Fitting a nanobody to a Vibrio cyclic diguanosine monophosphate-binding protein

How does a binder grip a surface where hydrophobic side chains lie among charged ones? Covering nonpolar carbon is usually favorable, but covering a charge strips away its water, a cost that polar partners must repay. This is the problem posed by a site, built largely from strands and loops, on a cyclic diguanosine monophosphate-binding protein from Vibrio.

The target sequence: MMERRRFLRVIYQAPVTLKQGDLTFPAMVRDISLHGMLVHCEAPQSLSTDTVIEVSLQLPDSDVEINLIANIVDLKANILRLKVDHIDLESLAHLKRLVELNMGNDDMLHRDLDHLMDQDS

The starting nanobody: QVQLQESGGGLVQAGGSLRLSCAASGSISRILAMGWYRQAPGKEREFVAGIRLAGVTDYADSVKGRFTISRDNDTVYLQMNSLKPEDTAVYYCAASSTFNIKRLEKVTYWGQGTQVTVSS

Predicted starting complex, target first:
């Protein structure tokens, strides 16, 4: 039986800034993982879904920013599905900590952990 | 290893234009930003312009509106218009494995530099 690899995602709701060329627009994270995120936004009509987008998330009560470059997997019903393309080591460390601190969210934790145990070896 | 090769420098009269090019080669998969610095005699090397992988650009205040940075794959260009004698410097291509090309200490790779001389 072939199963898709699953990555741990956590419920995390926060504003982010999206940038592509001259475009800058806000979005709201819905969930996040080490490999991608879902964000809700009114995407500008000039947004290209065939090029990368820059994501900037500032952690609350902190000067810490998580900056990464993502591919747009799809855009439907004002939801952008983003897959991490590039992330520097500093932002990756902060993203790991953010995911770890949010693993206690009731909406998702136990189901995703069960699937991760099957796919990480 | 990344190699950066600049071209396009030279002598031009004030008010004129030049276009610098910087071709990147080697292990470029981790480069998140590229840009230009310049250094005039007796001065510190200063940021001129940068472009990040997603096309986000930034400029020093002294060149805004006159200089335009652009990227085509692994080559970055600096179009310099309305040149002034104060723009005379060696221009260095820079690349960073972080987003922060504006900070000198975050630059990972440097080109050898190309001289730009603007005469009165």
């Amino acid at each position: 039986m072939m199963e898709r690899r699953r990555f741990l995602r956590v419920i995390y709701q926060a504003p982010v800034t999206l940038k592509q060329g001259d475009l800058t627009f806000p979005a709201m994270v819905r969930d996040i993982s080490l490999h991608g995120m879902l964000v809700h936004c009114e995407a500008p009509q000039s947004l290209s879904t065939d090029t990368v987008i820059e994501v900037s998330l500032q952690l609350p009560d902190s000067d810490v920013e998580i900056n990464l470059i993502a591919n747009i997997v799809d855009l439907k019903a004002n939801i952008l599905r983003l897959k991490v393309d590039h992330i520097d080591l500093e932002s990756l460390a902060h993203l790991k900590r953010l995911v770890e601190l949010n693993m206690g969210n009731d909406d998702m934790l136990h189901r995703d952990l069960d699937h991760l145990m099957d796919q990480d070896s | 290893q990344v190699q950066l090769q600049e071209s396009g420098g030279g002598l031009v009269q004030a008010g004129g234009s030049l276009r610098l090019s910087c071709a990147a080669s080697g292990s470029i998969s981790r480069i998140l930003a590229m840009g230009w610095y310049r250094q005039a005699p007796g001065k510190e090397r200063e940021f001129v312009a940068g472009i990040r992988l997603a096309g986000v650009t930034d400029y020093a205040d002294s060149v805004k509106g006159r200089f335009t940075i652009s990227r085509d794959n692994d080559t970055v260009y600096l179009q310099m218009n309305s040149l002034k004698p104060e723009d005379t410097a060696v221009y260095y291509c820079a690349a960073s494995s972080t987003f922060n090309i504006k900070r000198l200490e975050k630059v990972t790779y440097w080109g050898q530099g190309t001289q730009v001389t603007v005469s009165s």

Every structure and effect on binding described here comes from computation, with nothing measured. Residues are numbered sequentially along each chain, without an antibody numbering scheme. Each variant alters the nanobody's binding loops (CDR1, CDR2 and CDR3) and is built from and compared with the running best, initially the starting design.

Problem: What do Gly55→Arg in CDR2 and Thr98→Ile in CDR3 do together?

Solution: The variant ranks far worse. Originally, Gly55 only grazes target Gly21, and Thr98 has no steady partner. The variant cannot be placed reliably on the target, so its contacts are unknown, and the sparse old ones do not explain the loss.

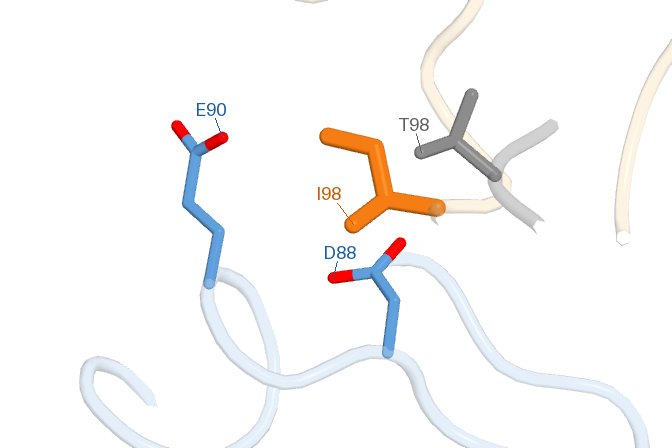
Thr98→Ile is shown near target Asp88 and Glu90, with the old side chain gray, the new one orange and target residues blue. The close-ups each come from a single predicted structure, whose polar contacts are dashed; a bond that most other predictions lack is treated as absent in the text.

Problem: How does CDR2 respond to Ala54→His and Gly55→Leu?

Solution: The pair is predicted to weaken binding greatly. Binder Ala54 nestles against target Val52, Ile53 and Glu54, and its backbone hydrogen-bonds to that of target Gly21. No dependable arrangement emerges for the variant. Histidine may be too bulky for so close an approach, though losing the flexible glycine could also matter.

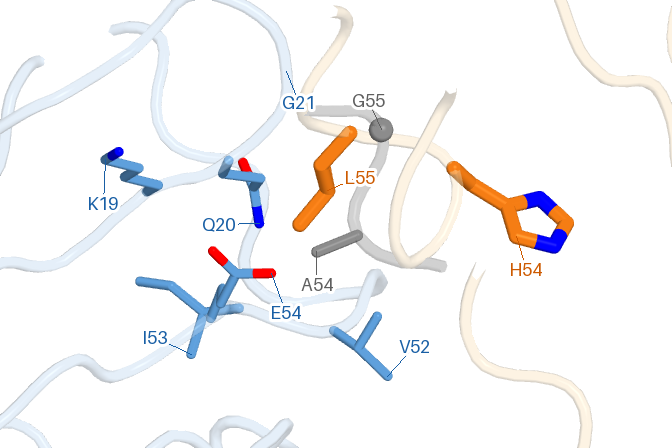
Ala54→His and Gly55→Leu are overlaid on the earlier pose, near target Gly21, Val52, Ile53 and Glu54.

Problem: What about Leu32→Val in CDR1 with Arg52→Leu in CDR2?

Solution: This is expected to be a much weaker binder, and its position is uncertain. Leu32 rests on target His86, while Arg52 lies against target Glu54 and forms a salt bridge with it. Valine has a shorter reach and leucine has no charge, so either substitution could be costly.

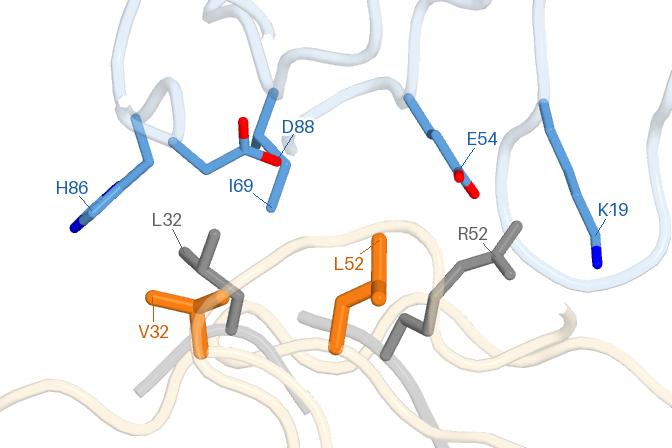
Arg52→Leu and Leu32→Val appear with target Lys19, Glu54 and His86.

Problem: What if all three loops change, through Ser29→Asn, Val56→Leu and Thr98→Arg?

Solution: The result ranks far worse. In the running best, Ser29 hydrogen-bonds through its backbone to target His86, and Val56 leans on target Lys19. All three replacements are larger, so crowding is possible, but there is no trustworthy model of the complex to check.

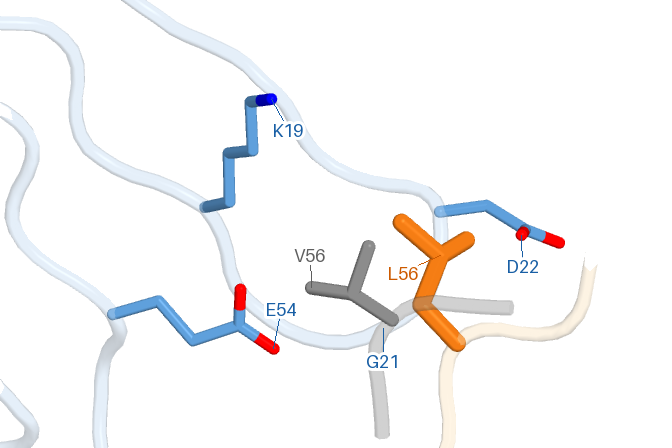
Val56→Leu is shown beside target Lys19, Gly21 and Glu54.

Problem: Where do Ala33→Ser, Val56→Thr and Ser97→Leu, again one per loop, leave the design?

Solution: It ranks worse, with no settled placement. Beforehand, Ala33 has no steady target contact, Val56 meets target Lys19, and Ser97 just brushes target Asp88. Two positions gain hydroxyls and one loses its own, and their effects cannot be separated.

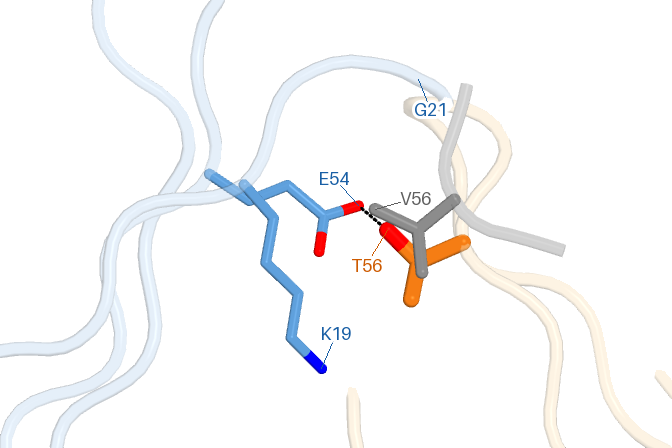
Val56→Thr is drawn with target Lys19, Gly21 and Glu54.

Problem: What follows from Ile31→Phe and Leu32→Tyr in CDR1, plus Thr98→Ser?

Solution: Predicted binding is essentially unchanged. Where Leu32 meets only target His86, Tyr32 also covers target Ile69, Ile87 and Asp88 and hydrogen-bonds to the Ile87 backbone. Binder position 31 stays unengaged, and Ser98 skims Asp88. However, binder Ser29 loses its hydrogen bond to His86, which may offset the gains. The starting design remains the running best.

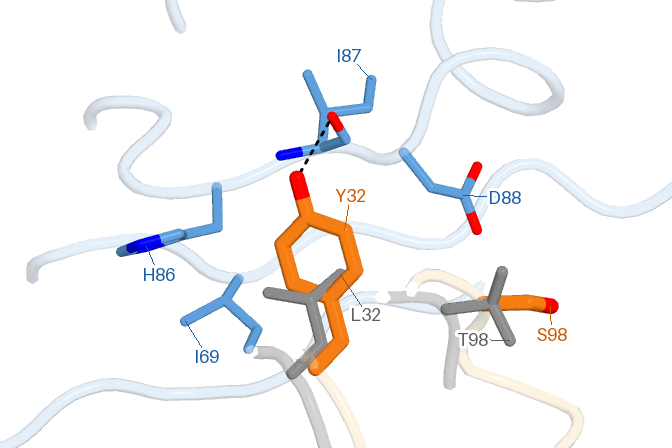
Leu32→Tyr and Thr98→Ser appear with target Ile69, His86, Ile87 and Asp88.

Problem: How do Leu53→Thr in CDR2 and Ser97→Gly in CDR3 fare?

Solution: They are predicted to weaken binding. Binder Leu53 lies across target Ile69 and His86, a natural setting for a hydrophobic side chain. The new contacts are unresolved, but the shorter, polar threonine may cover this patch poorly, and glycine may loosen CDR3.

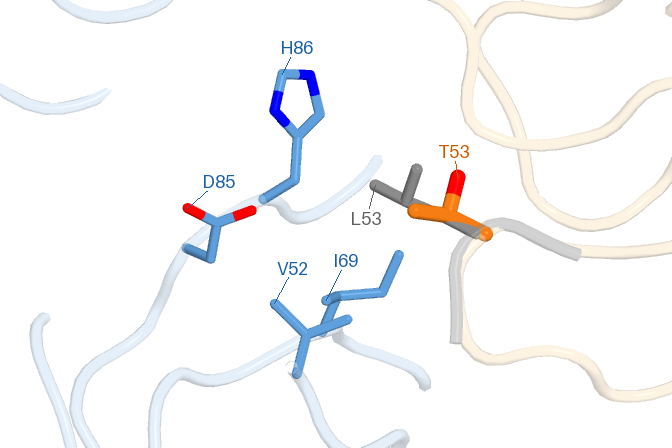
Leu53→Thr is shown near target Val52, Ile69 and His86.

Problem: And Leu53→His, paired with Thr98→Leu?

Solution: This ranks worse and yields no reliable complex. Histidine offers bulk, but its flat, polar ring may suit target Ile69 less well than leucine does. Binder Thr98 has no steady contact to lose, although its replacement could still contribute.

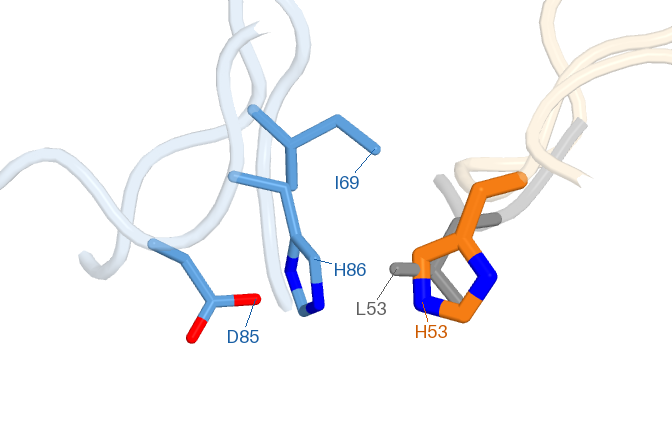
Leu53→His is drawn beside target Ile69, Asp85 and His86.

Problem: What happens with Leu32→Asn and Leu53→Ile?

Solution: The variant is expected to be a weaker binder, with its orientation in doubt. Both original leucines touch target His86. Asparagine makes one position polar, while isoleucine keeps the other hydrophobic but branches nearer the backbone. Polarity, shape or both may be responsible.

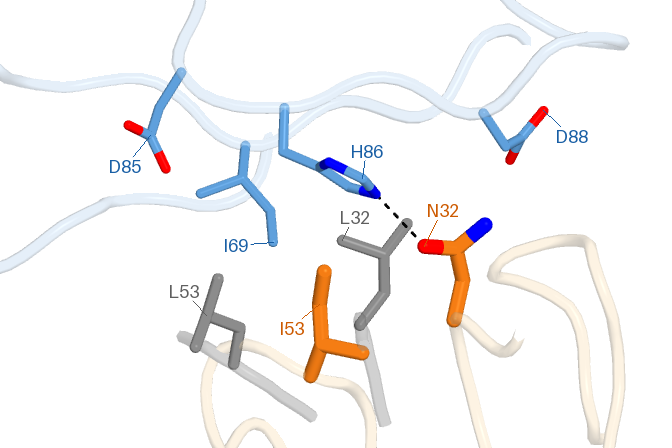
Leu53→Ile and Leu32→Asn appear with target Ile69, His86 and Asp88.

Problem: What is the effect of Ala54→Asp and Val56→Leu in CDR2 with Phe99→Met in CDR3?

Solution: Predicted binding weakens sharply. The Phe99 ring spans target Glu54, Asn67, Leu68 and Ile69, a broad contact that flexible methionine may not reproduce. Aspartate also puts a negative charge where binder Ala54 adjoins target Glu54. Both explanations are inferences, since the variant finds no convincing fit.

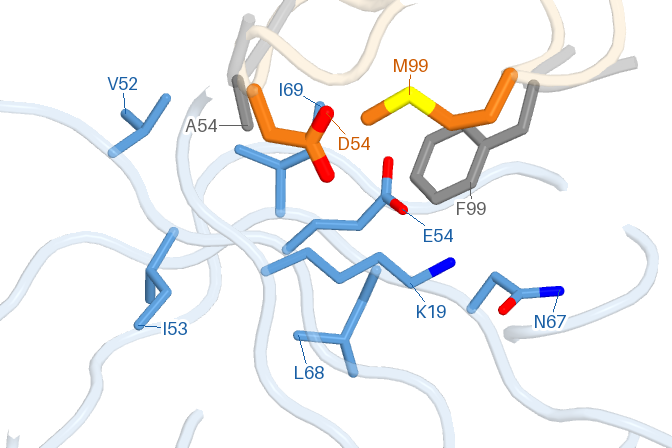
Phe99→Met and Ala54→Asp are overlaid on the earlier pose, near target Val52, Glu54, Asn67 and Ile69.

Problem: How do Ser29→Thr and Arg52→Ile compare with the running best?

Solution: They rank far worse, leaving the binding geometry undefined. Threonine could in principle keep the backbone hydrogen bond to target His86, whereas isoleucine cannot keep the salt bridge to target Glu54. That makes the loss of Arg52 the likelier cause, though it is not isolated.

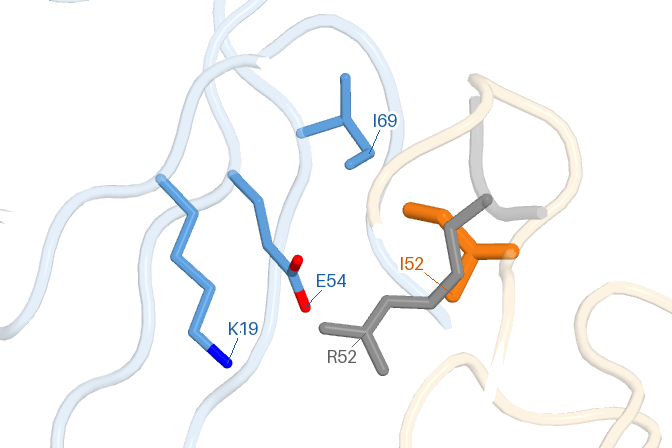
Arg52→Ile is shown with target Lys19, Glu54 and Ile69.

Problem: What comes of Leu32→Ile together with Thr98→Ile?

Solution: The variant ranks far better and becomes the running best. Ile32 retains the contact with target His86 and adds target Asp88, against which Ile98 now also settles. The two hydrophobic side chains plausibly fit around the carbon portion of that aspartate. Neither earns sole credit, and Thr98→Ile ranks very differently in the earlier pairing with Gly55→Arg.

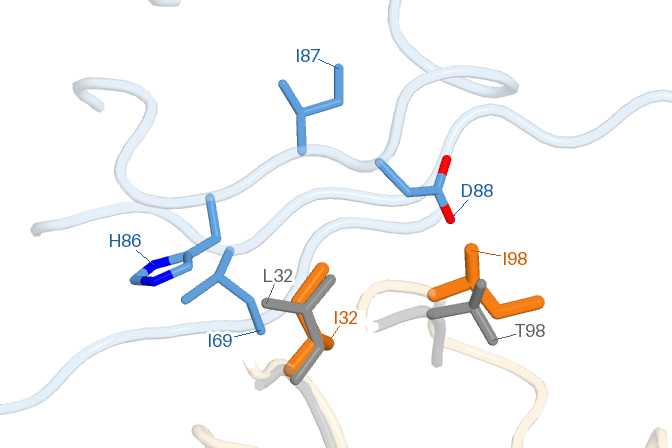
Leu32→Ile and Thr98→Ile appear beside target His86, Ile87 and Asp88.

Problem: From here, what do Ile32→Tyr and Ile98→Thr do?

Solution: They are predicted to weaken binding greatly. Both isoleucines that meet target Asp88 are gone, and the nanobody has no clear resting place. Tyr32 makes many contacts in the earlier variant with Phe31 and Ser98, so its fit seems to depend on its neighbors. The isoleucines stay.

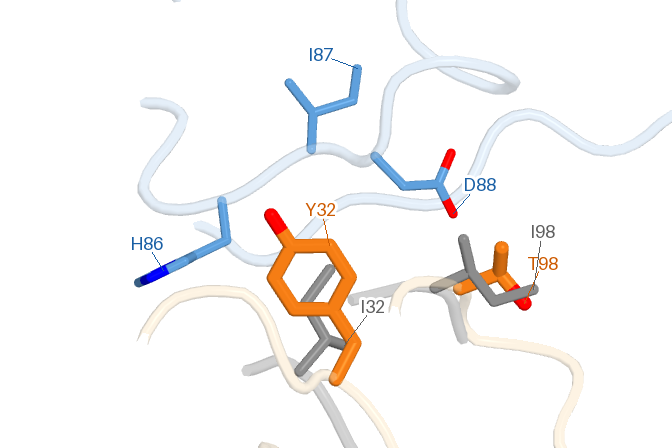
Ile32→Tyr and Ile98→Thr are drawn with target His86, Ile87 and Asp88.

Problem: What about Arg30→Tyr in CDR1 and Arg52→Tyr in CDR2?

Solution: This is expected to be a much weaker binder, and it cannot be positioned with confidence. Arg30 has no steady partner, but Arg52 pairs with target Glu54. Every variant lacking Arg52 ranks far worse, which suggests that its charge matters, although each carries a second substitution.

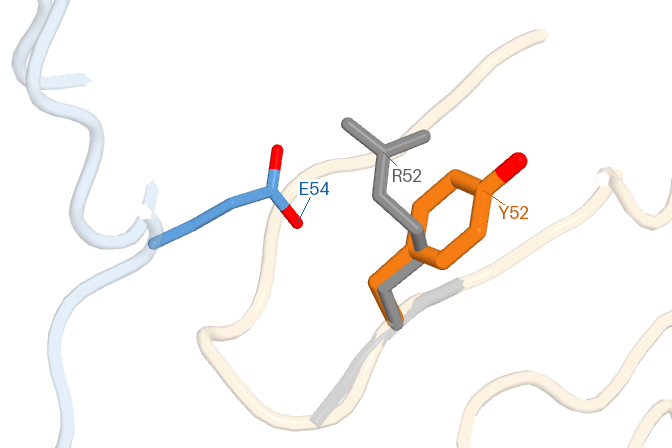
Arg52→Tyr is overlaid on the earlier pose beside target Glu54.

Problem: How does the design respond to Ser29→Tyr and Val56→Lys?

Solution: It ranks far worse, with no dependable structure for the complex. Lysine brings a positive charge where Val56 touches target Lys19, so repulsion is plausible. A large ring at binder position 29 might also disturb the backbone hydrogen bond to target His86.

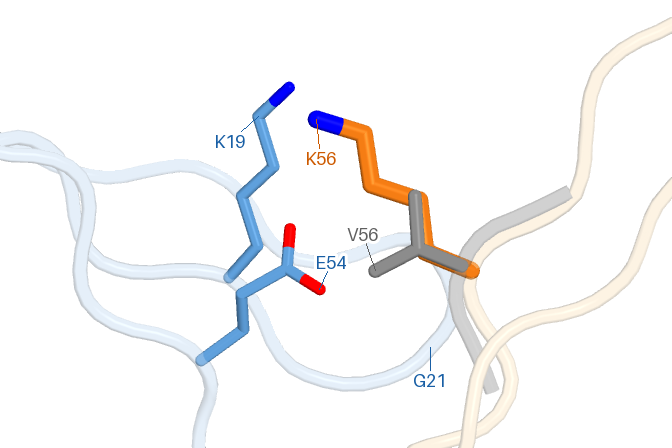
Val56→Lys is overlaid on the earlier pose near target Lys19, Gly21 and Glu54.

Problem: What do Phe99→Trp and Ile101→Leu, both in CDR3, bring?

Solution: They are predicted to strengthen binding, and both pass into the running best. Trp99 covers the same target residues as phenylalanine and adds a backbone hydrogen bond to target Asp88. Binder position 101 has no steady contact before or after. Elsewhere, Val56 gains contact with target Glu54 and Arg52 no longer sits near the like charge of target Lys19, while Ile98 loses its hold on Asp88. The gain may therefore reflect a wider resettling of the interface.

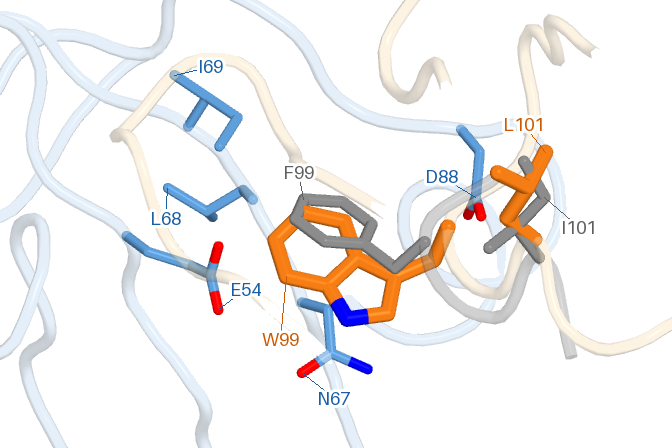
Phe99→Trp and Ile101→Leu appear with target Glu54, Asn67, Leu68, Ile69 and Asp88.

Problem: What results from Gly55→Arg, Val56→Thr and Trp99→Phe?

Solution: The variant ranks better and becomes the running best. Thr56, similar in shape to valine, keeps the contacts with target Lys19 and Glu54 and adds a hydrogen bond to Glu54. Arg55, like the glycine, only grazes target Gly21. Phe99 retains both the ring contacts and the backbone hydrogen bond to target Asp88, so that bond does not require tryptophan, and Ile98 meets Asp88 again. The new hydroxyl is a plausible contributor, but it is not isolated. Arg55 and Thr56 each occur in earlier variants that rank below the start, so context appears to matter.

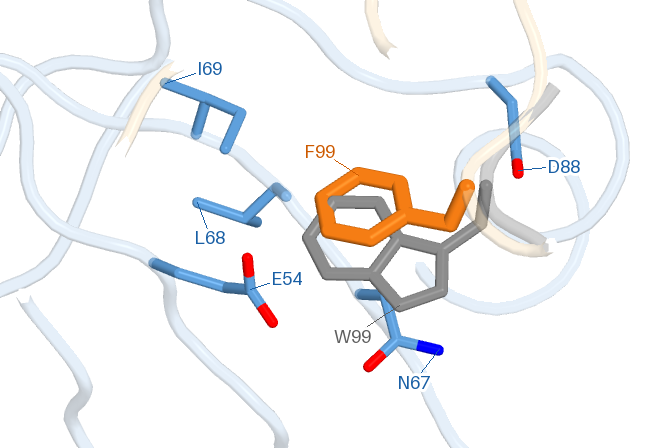
Trp99→Phe is shown with target Glu54, Asn67, Leu68, Ile69 and Asp88.

This variant is the overall best and ranks far better than the start. It carries Leu32→Ile, Gly55→Arg, Val56→Thr, Thr98→Ile and Ile101→Leu. Its interface is modelled with confidence and also includes a salt bridge from binder Arg103 to Glu90 on a target helix.

Its sequence: QVQLQESGGGLVQAGGSLRLSCAASGSISRIIAMGWYRQAPGKEREFVAGIRLARTTDYADSVKGRFTISRDNDTVYLQMNSLKPEDTAVYYCAASSIFNLKRLEKVTYWGQGTQVTVSS

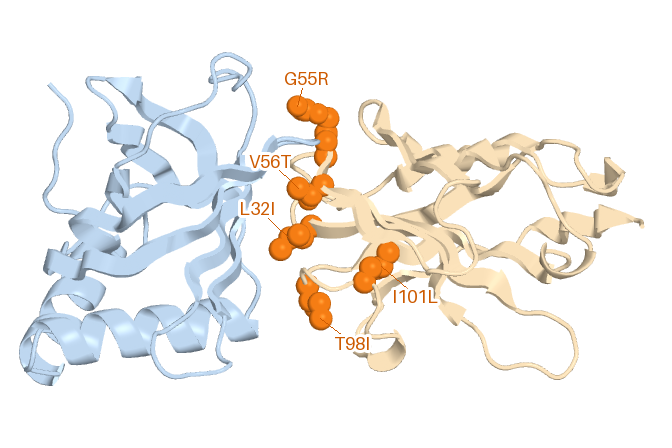
The whole final complex is shown with the target pale blue, the binder pale orange and side chains that differ from the start as orange spheres.

What, then, does this target want from a binder? Along its strands, the predictions favor nonpolar cover: binder Leu53 over target Ile69 and His86, and an aromatic ring at binder position 99 across target Glu54, Asn67, Leu68 and Ile69. They favor polar partners for target Glu54, supplied by binder Arg52 and Thr56, and a small residue at binder position 54 whose backbone can reach target Gly21. Around target His86 and Asp88, they favor isoleucines together at binder positions 32 and 98, supported by backbone hydrogen bonds from binder Ser29 and Phe99.

The predictions disfavor variants that remove binder Arg52, replace Leu53, put bulk or negative charge at binder position 54, or place lysine beside target Lys19. Because all these substitutions come in combinations, each preference is best treated as a hypothesis to be checked in the design that will carry it.